# Side-chain choices in a nanobody against a CDI immunity protein

The target was a CDI immunity protein domain-containing protein from Morganellaceae.

Target sequence: MSDQHINWLKNIEHYLIQNEGRDLYEVLYESLYNNKISFINFLLNASKGYGFSPSEGFGYSLDQDWNIPEDFDYVTFFLGEFESSEITPNQFVMLMQYISDAYINAFPDSKEAAERHMKTLTERYA

Starting nanobody (both chains numbered sequentially): QVQLQESGGGLVQPGGSLRLSCAASGTGKRVFEMGWYRQAPGKERELVASIFNVINTNYAESVEGRFTISRDNVKNTLYLQMNSLKPEDTAMYYCRDILSGSWGQGTQVTVSS

A model of the two together, with the target as the first chain:
């Protein structure tokens, strides 16, 4: 099971909820708990501007998910068939840094990869 | 208003290939999940393939390895490449925009000798 591999994320749920990260937490939790993607690949894809959908009608979009990526202005979360929330790209990067730090604490062997992808993500939305 | 127009269907021999296209308009700036569905006579409409982006796709087991879904965001066009077609793939194929719930009018694919 994935319970031991997800507790690090559950431990930061409160912080994420308090900092505009509720929908990001839900997308990431569903993605990891159901083994749809690893955190490292989730972060890698985000660094390339790709969001993720762990199930139909549920997920989030980054700039490469837009018809015209240059028009991208907000990170958008979808719950069911509705837009749930939006956060700024800067806020998204801050949340992903916090999540990545928690992940590295739980899985230190992944530090180099997580830091590399976070650097790329930070530069993307600078 | 989301509008979806499918094309590319036709008659093909078993083992053949077809490429379906779905031109979309009115979907807004953010494209959410889109999909191809099919309906054979006397059966319910079923998901064939869906795509959120290049790293997030789903396929029905019956078509995995033979069909490839893709999307061109600039042209706002969804594609379905269908290879190694079988008589069982005969159906009306529909494009769907998941966020709006909109359907196209469909394009017929017929696989027969």
């Amino acid at each position: 099971m994935s319970d031991q591999h997800i507790n690090w994320l559950k431990n930061i749920e409160h912080y994420l909820i308090q900092n505009e990260g509720r929908d990001l937490y839900e997308v990431l939790y569903e993605s990891l708990y159901n083994n749809k993607i690893s955190f490292i690949n989730f972060l890698l894809n985000a660094s390339k501007g790709y969001g993720f959908s762990p199930s139909e009608g549920f997920g989030y979009s980054l700039d490469q998910d837009w018809n015209i990526p240059e028009d991208f202005d907000y990170v958008t979360f979808f719950l069911g068939e509705f837009e749930s929330s939006e956060i700024t790209p800067n806020q998204f990067v801050m949340l992903m840094q916090y999540i990545s730090d928690a992940y590295i604490n739980a899985f230190p062997d992944s530090k180099e990869a997580a830091e590399r992808h976070m650097k790329t993500l930070t530069e993307r939305y600078a | 208003q989301v509008q979806l127009q499918e094309s590319g269907g036709g008659l093909v021999q078993p083992g053949g290939s077809l490429r379906l296209s779905c031109a979309a308009s009115g979907t807004g700036k953010r494209v959410f999940e889109m999909g191809w569905y099919r309906q054979a006579p006397g059966k319910e409409r079923e998901l064939v393939a869906s795509i959120f982006n290049v790293i997030n796709t789903n396929y029905a087991e019956s078509v995995e390895g033979r069909f490839t879904i893709s999307r061109d965001n600039v042209k706002n066009t969804l594609y379905l490449q269908m290879n190694s077609l079988k008589p069982e793939d005969t159906a009306m194929y529909y494009c769907r925009d998941i966020l709006s719930g909109s359907w196209g009018q469909g394009t017929q694919v017929t696989v027969s000798s």

Every structure and outcome here is a computed prediction, and none rests on a binding measurement.

## Step 1: Arg30Phe/Asn53Thr

Arg30Phe/Asn53Thr ranked far worse than the starting nanobody, which remained the parent. In CDR1, Arg30 had formed salt bridges with target Glu83 and Glu86 and lain against Trp66 and Thr76. In CDR2, Asn53 had touched target Tyr50 and hydrogen-bonded to Asp65 and the Gly51 backbone. Phenylalanine has no charge and threonine lacks asparagine's amide, so either could have hurt, but the variant could not be placed reliably on the target.

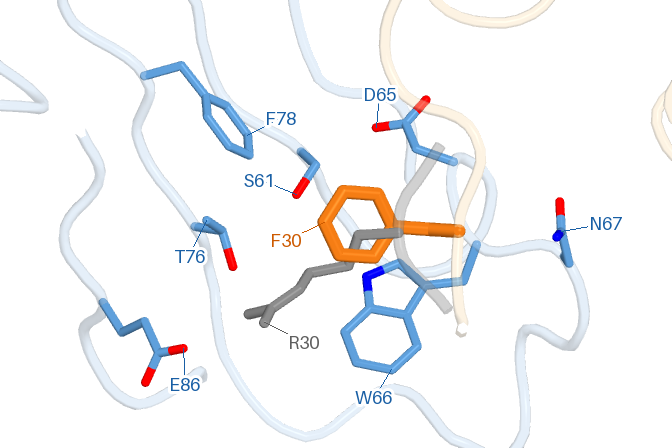
Arg30Phe, with the old side chain gray, the new one orange, and target residues including Trp66, Thr76 and Glu86 blue. In every panel, a dashed line is a polar contact in that particular model; only those that persist from model to model count as bonds in the text.

## Step 2: Glu33His/Phe52His

Predicted affinity was higher with Glu33His/Phe52His, and this became the parent. In CDR1, Glu33 had only grazed the target around acidic Glu56, whereas His33 hydrogen-bonded to the target's Gly57 backbone and packed against Phe78.

In CDR2, the binder's Phe52 had rested on target Gly51, Phe52, Ser53 and Tyr60. His52 retained target Phe52 and Ser53, reached Ser61 and Phe78, and hydrogen-bonded to Asp65 and the Tyr60 backbone. Histidine can pack like an aromatic ring while also making hydrogen bonds, which probably suited this mixed surface, although neither substitution was tested alone.

CDR1 also rearranged. Backbone bonding to target Asn67 passed from Gly28 and Lys29 to Arg30, which left target Thr76. The binder's Val31 met target Ser61, and its Phe32 gained a backbone bond with target Asp65.

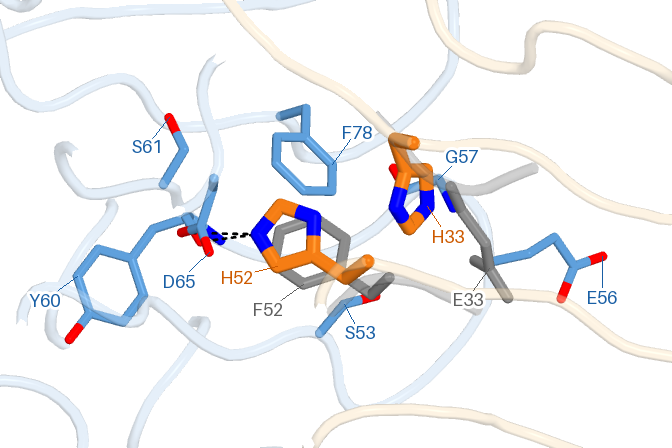
Glu33His/Phe52His with target Gly57, Tyr60, Asp65 and Phe78.

## Step 3: Asn53Arg/Asn56Ile

With Asn53Arg/Asn56Ile, the model found binding far less likely, and the parent stayed. Both CDR2 asparagines had bonded to the target backbone, Asn53 at Gly51 and Asn56 at Ser53. Arginine is much longer and isoleucine's side chain cannot hydrogen-bond, so both plausibly disturbed a close polar fit. No dependable pose emerged to confirm this.

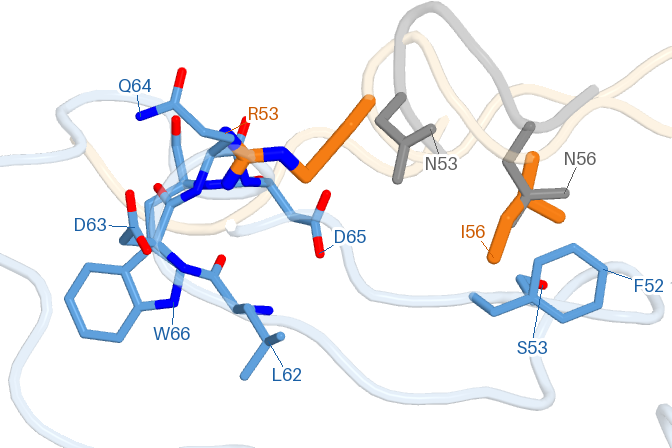
Asn53Arg/Asn56Ile overlaid on the parent's pose, near target Phe52, Ser53 and Asp65.

## Step 4: His33Tyr/Asn58Asp

His33Tyr/Asn58Asp ranked far below the parent and was dropped. Tyr33 preserved the contacts with target Gly57 and Phe78 and added packing and a hydrogen bond at Ser53. In CDR2, however, Asp58 lost the bond Asn58 had made to the target's Ser53 backbone and found no stable partner.

The binder's His52 gained target Gly51 and a bond to Ser61 but lost Ser53 and its Tyr60 bond, while framework Leu47 left target Glu56. The larger ring may have displaced His52, or the new negative charge may have been unwelcome near target Glu56.

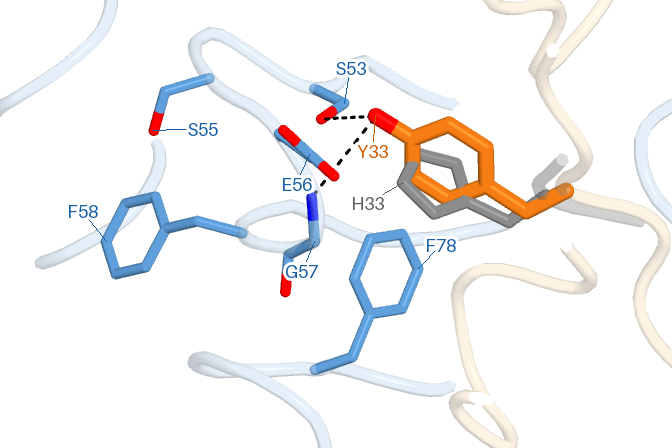
His33Tyr with target Ser53, Gly57 and Phe78.

## Step 5: Asn56Arg/Ile98Thr

The parent was kept over Asn56Arg/Ile98Thr, whose predicted affinity was far lower. Asn56 had nestled against target Phe52 and Ser53, where a long arginine might not fit. Ile98, in CDR3, had only brushed target Glu56 and Gly57. The variant's position was too uncertain to assign blame.

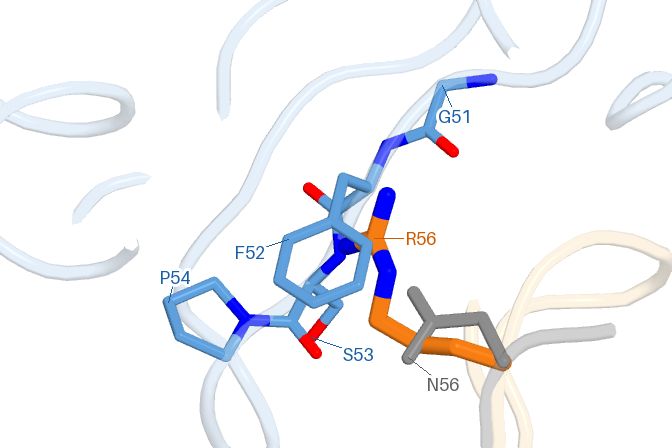
Asn56Arg overlaid on the parent's pose, beside target Phe52 and Ser53.

## Step 6: Val31Gly/His33Arg

Val31Gly/His33Arg was far less likely to bind, by the model, and was discarded. Val31 had packed against target Ser61 and Trp66, and glycine removes that side chain while loosening the backbone. Arginine replaced the compact His33 ring that had met target Gly57 and Phe78. Either change could have unsettled CDR1, and the model found no convincing arrangement.

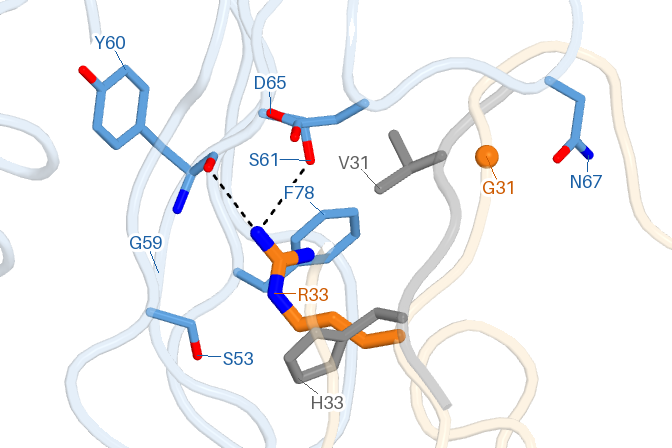
Val31Gly/His33Arg with target Ser53, Ser61 and Phe78.

## Step 7: Ile98Met

Ile98Met alone ranked far worse, leaving the parent in place. Ile98's faint contact with target Glu56 and Gly57 does not explain why the variant had no reliable pose. Perhaps the branched side chain supported the shape of CDR3 in a way that flexible methionine could not.

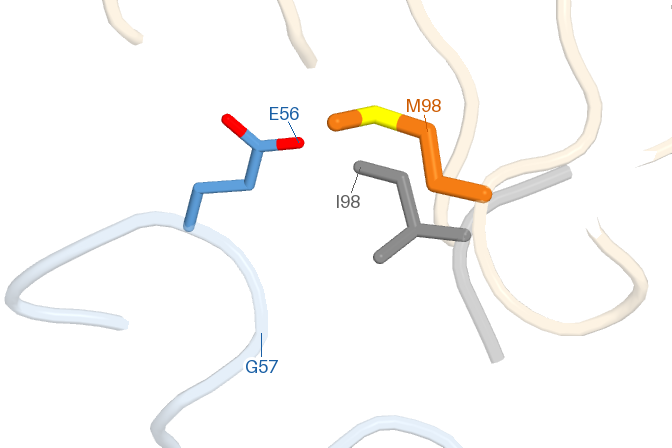
Ile98Met beside target Glu56 and Gly57.

## Step 8: Phe32Arg/Arg96Met

Predicted affinity fell steeply with Phe32Arg/Arg96Met, so it was set aside. In the parent, Arg96 of CDR3 formed a salt bridge with target Glu81, which neutral methionine cannot do. Phe32 bonded to target Asp65 through its backbone, as arginine could in principle, but its ring may have braced the loop. The variant's placement was unresolved.

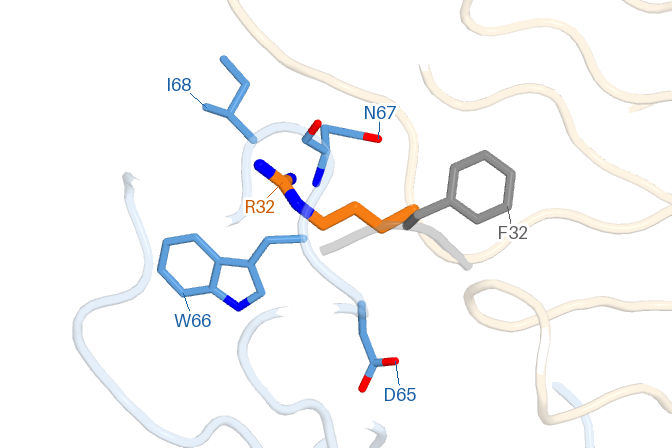
Phe32Arg overlaid on the parent's pose, near target Asp65, Trp66 and Asn67.

## Step 9: Leu99Lys

The single substitution Leu99Lys made binding far less likely in the model and was not kept. Leu99, in CDR3, had lain against target Phe78, and the variant found no settled position. A charged amine was probably a poor replacement for a hydrophobic group beside that ring.

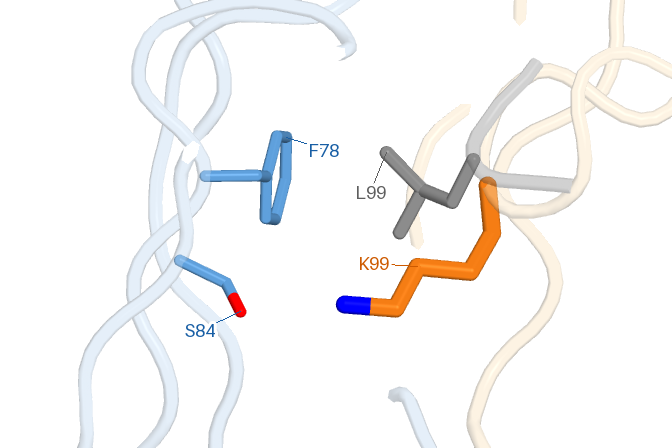
Leu99Lys overlaid on the parent's pose, near target Phe78 and Ser84.

## Step 10: Asn56Ser

Asn56Ser ranked far worse than the parent, which was retained. Asn56 had both packed against target Phe52 and Ser53 and bonded to the Ser53 backbone. Serine is polar but shorter, and it gave no trustworthy pose. This isolated change suggests that the position needed asparagine's reach and shape as well as polarity.

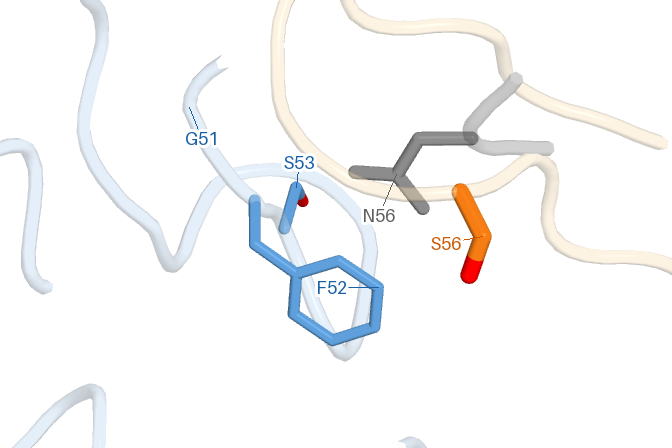
Asn56Ser overlaid on the parent's pose, beside target Gly51, Phe52 and Ser53.

## Step 11: Val31Leu/Asn56Lys

For Val31Leu/Asn56Lys, predicted affinity was far lower, and the parent stood. Leucine added bulk where Val31 had met target Ser61 and Trp66, and lysine removed the amide that had bonded to target Ser53. The model could not position this variant with confidence. Since replacing Asn56 alone had been so costly, little can be concluded about Leu31.

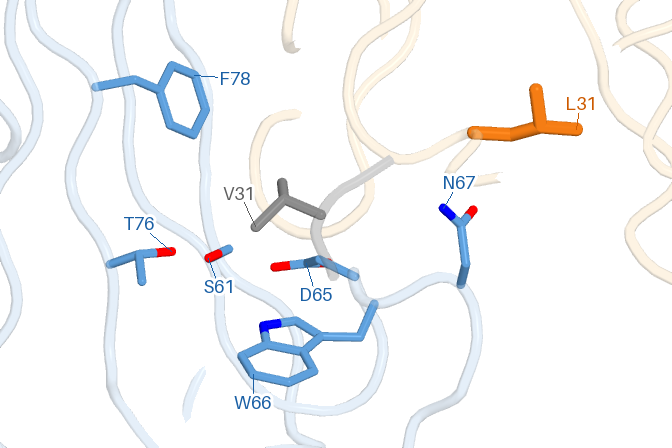
Val31Leu overlaid on the parent's pose, near target Ser61 and Trp66.

## Step 12: Asn58Phe

Asn58Phe ranked worse and was not carried forward. The binder's Phe58 lost the hydrogen bond to the target's Ser53 backbone and made no lasting contact in exchange. Gly28 and Lys29 of the binder regained backbone bonds to target Asn67, yet that did not compensate. The amide's bond therefore seems to have been worth more here than a large hydrophobic ring.

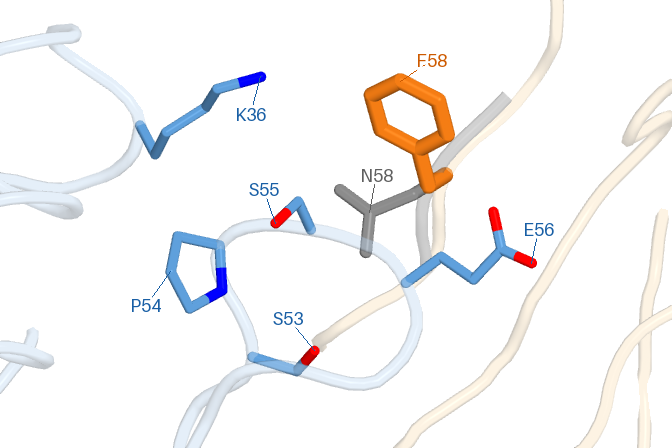
Asn58Phe near target Lys36, Ser53 and Glu56.

## Step 13: His52Lys/Ile98Tyr

The model judged His52Lys/Ile98Tyr far less likely to bind, and the parent was unchanged. Lysine might pair with target Asp65, but it lacks the ring that His52 had set against target Phe52 and Phe78. Tyrosine added bulk at the already sensitive binder position 98. With no credible pose, the effects could not be separated.

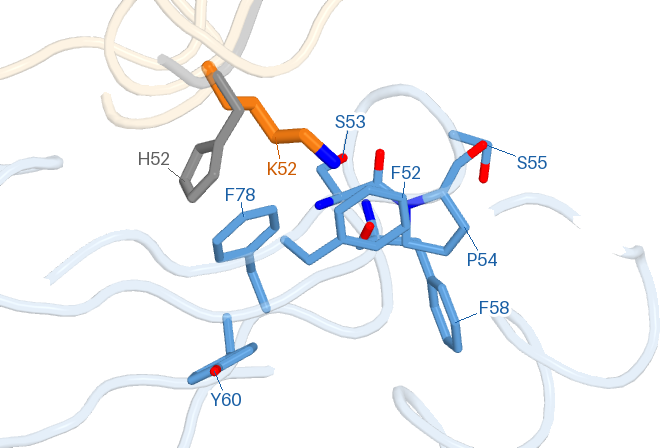
His52Lys overlaid on the parent's pose, among target Phe52, Tyr60 and Phe78.

## Step 14: His52Asp/Asn58Thr

His52Asp/Asn58Thr fell far behind the parent in rank and was abandoned. Aspartate put a negative charge where His52 had bonded to target Asp65, inviting repulsion. Threonine may also have been too short for Asn58's bond to target Ser53. Both explanations are inferences, as the variant's placement was uncertain.

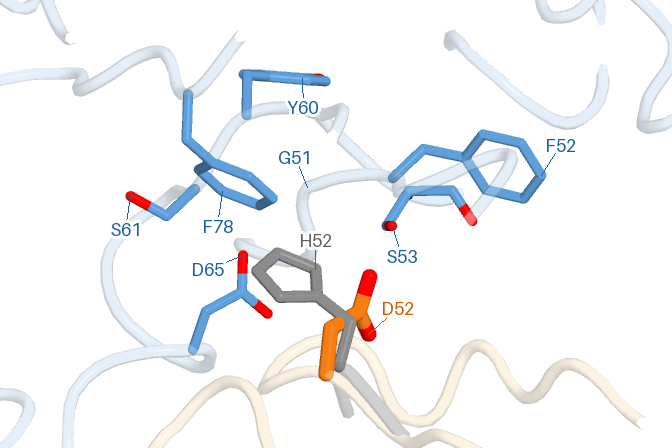
His52Asp overlaid on the parent's pose, near target Tyr60, Asp65 and Phe78.

## Step 15: Arg30Lys

Arg30Lys had higher predicted affinity and became the parent. The backbone of Arg30 had bonded with that of target Asn67, and Lys30 likewise bonded to Asn67 through its backbone. So similar a contact does not explain the gain. Lysine kept the positive charge facing an acidic target, and its slimmer tip may have fitted more easily.

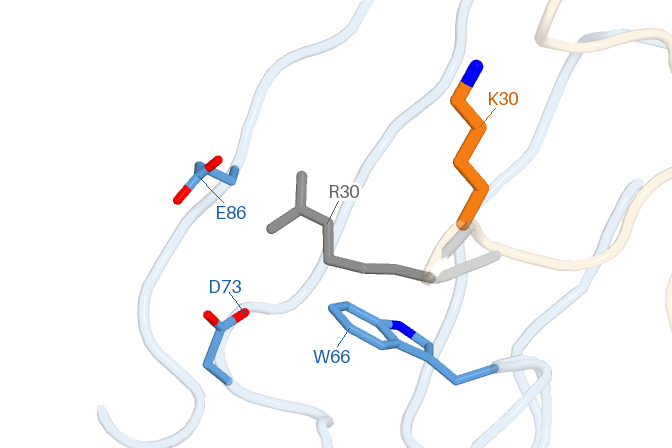
Arg30Lys with target Trp66, Asp73 and Glu86.

## Step 16: Asn58Glu/Arg96Gln

Binding was far less likely, by the model, with Asn58Glu/Arg96Gln, so the Lys30 parent stayed. Glutamate replaced the amide that had bonded to target Ser53, and glutamine removed the charge that had paired with target Glu81. Both made the binder more negative against an acidic partner, a possible reason that no clear pose appeared.

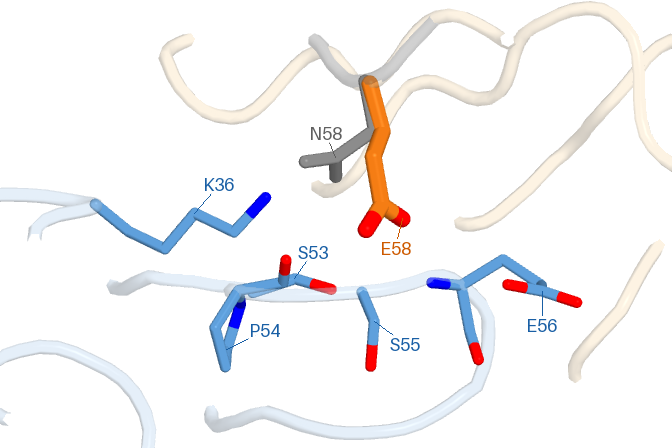
Asn58Glu overlaid on the parent's pose, near target Lys36, Ser53 and Glu56.

## Step 17: Phe32Leu/Asn53Thr

Phe32Leu/Asn53Thr ranked far worse and was passed over. Leucine shrank the residue whose backbone had bonded to target Asp65, while threonine probably could not bridge target Gly51 and Asp65 as Asn53 had. As in step 1, Thr53 came with an unreliable pose, which casts suspicion on it without isolating it.

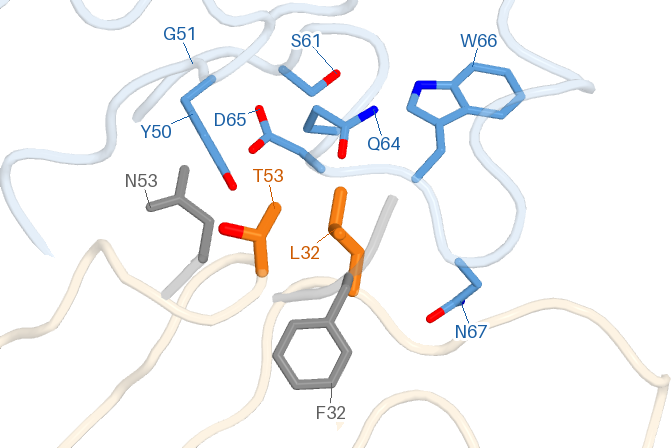
Phe32Leu/Asn53Thr overlaid on the parent's pose, near target Tyr50, Gly51 and Asp65.

## Step 18: Phe32Trp/Asn56Gln

The parent also held against Phe32Trp/Asn56Gln, which had far lower predicted affinity. Tryptophan enlarged the CDR1 residue bonded to target Asp65. Glutamine preserved Asn56's amide but extended it by a carbon, possibly overshooting the target's Ser53 backbone. The model offered no firm pose in which to check either effect.

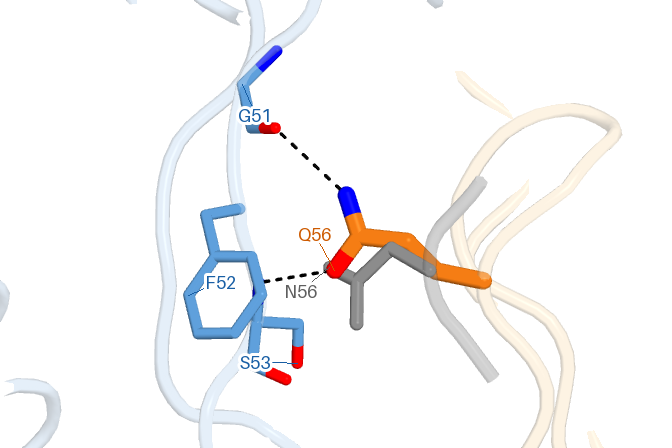
Asn56Gln beside target Gly51, Phe52 and Ser53.

## Step 19: Gly28Leu/Val54Pro

Gly28Leu/Val54Pro ranked better and replaced the parent. In CDR1, Gly28 had scarcely reached target Asn67, whereas Leu28 packed against it. In CDR2, Pro54 kept only a trace of Val54's contact with target Tyr50. The binder's Lys30 lost a hydrogen bond to target Asn67, although their backbones were still paired in the finished model. The gain could reflect leucine's added packing, proline's stiffening of CDR2, or both.

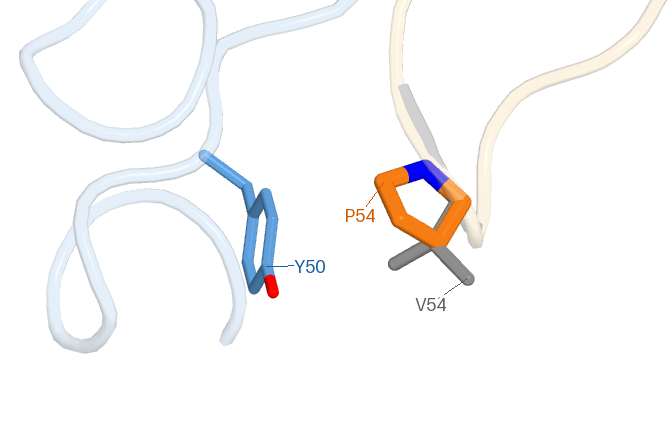
Val54Pro beside target Tyr50.

## The best design

The design from step 19 was the best overall. It carried Gly28Leu/Arg30Lys/Glu33His/Phe52His/Val54Pro, ranked far better than the start, and had a confidently predicted interface.

Final sequence: QVQLQESGGGLVQPGGSLRLSCAASGTLKKVFHMGWYRQAPGKERELVASIHNPINTNYAESVEGRFTISRDNVKNTLYLQMNSLKPEDTAMYYCRDILSGSWGQGTQVTVSS

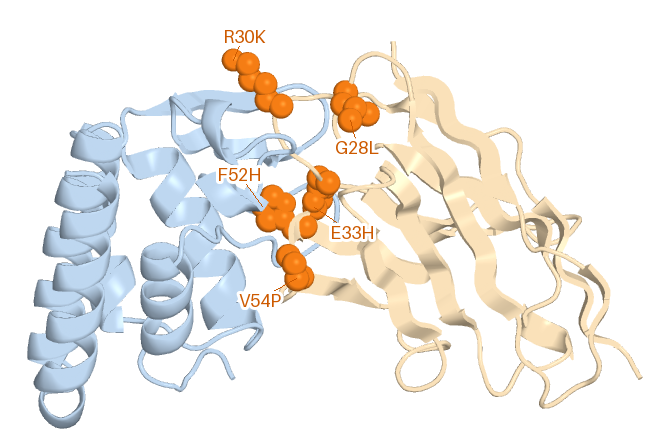
The final complex, with the target pale blue, the binder pale orange, and side chains that differ from the start as orange spheres.

## What this target wants from a binder

The predictions favor compact rings that can hydrogen-bond at the center of the interface. The binder's His33 and His52, introduced together, both packed against target Phe78 and bonded to the target backbone, and His52 also engaged Asp65. Variants with Tyr or Arg at 33, or Lys or Asp at 52, ranked far worse, though each carried a second change.

Along CDR2, the predictions favor asparagine at 53, 56 and 58, bonding to the backbone of target Gly51 and Ser53. Single substitutions support this at 56 and 58, while the case for 53 rests on pairs. Binder position 54 accepted proline, with neighboring Ile55 covering target Asn45 and Tyr50.

In CDR1, the favored arrangement ran the binder's backbone along target Asp65 to Asn67, with Leu28 against Asn67 and Lys30 and Val31 against Trp66. Lysine was preferred to arginine at 30, and no variant replacing Val31 or Phe32 improved on its parent.

In CDR3, the model favors hydrophobic Leu99 against target Phe78 and branched Ile98 beside target Glu56, which also met framework Tyr37 and Leu47. Arg96 seems worth keeping, although its salt bridge was not a feature of the final model.

The predictions argue against added negative charge near the target's acidic residues, a charge in place of Leu99, and even conservative-looking replacements of Asn56 or Ile98.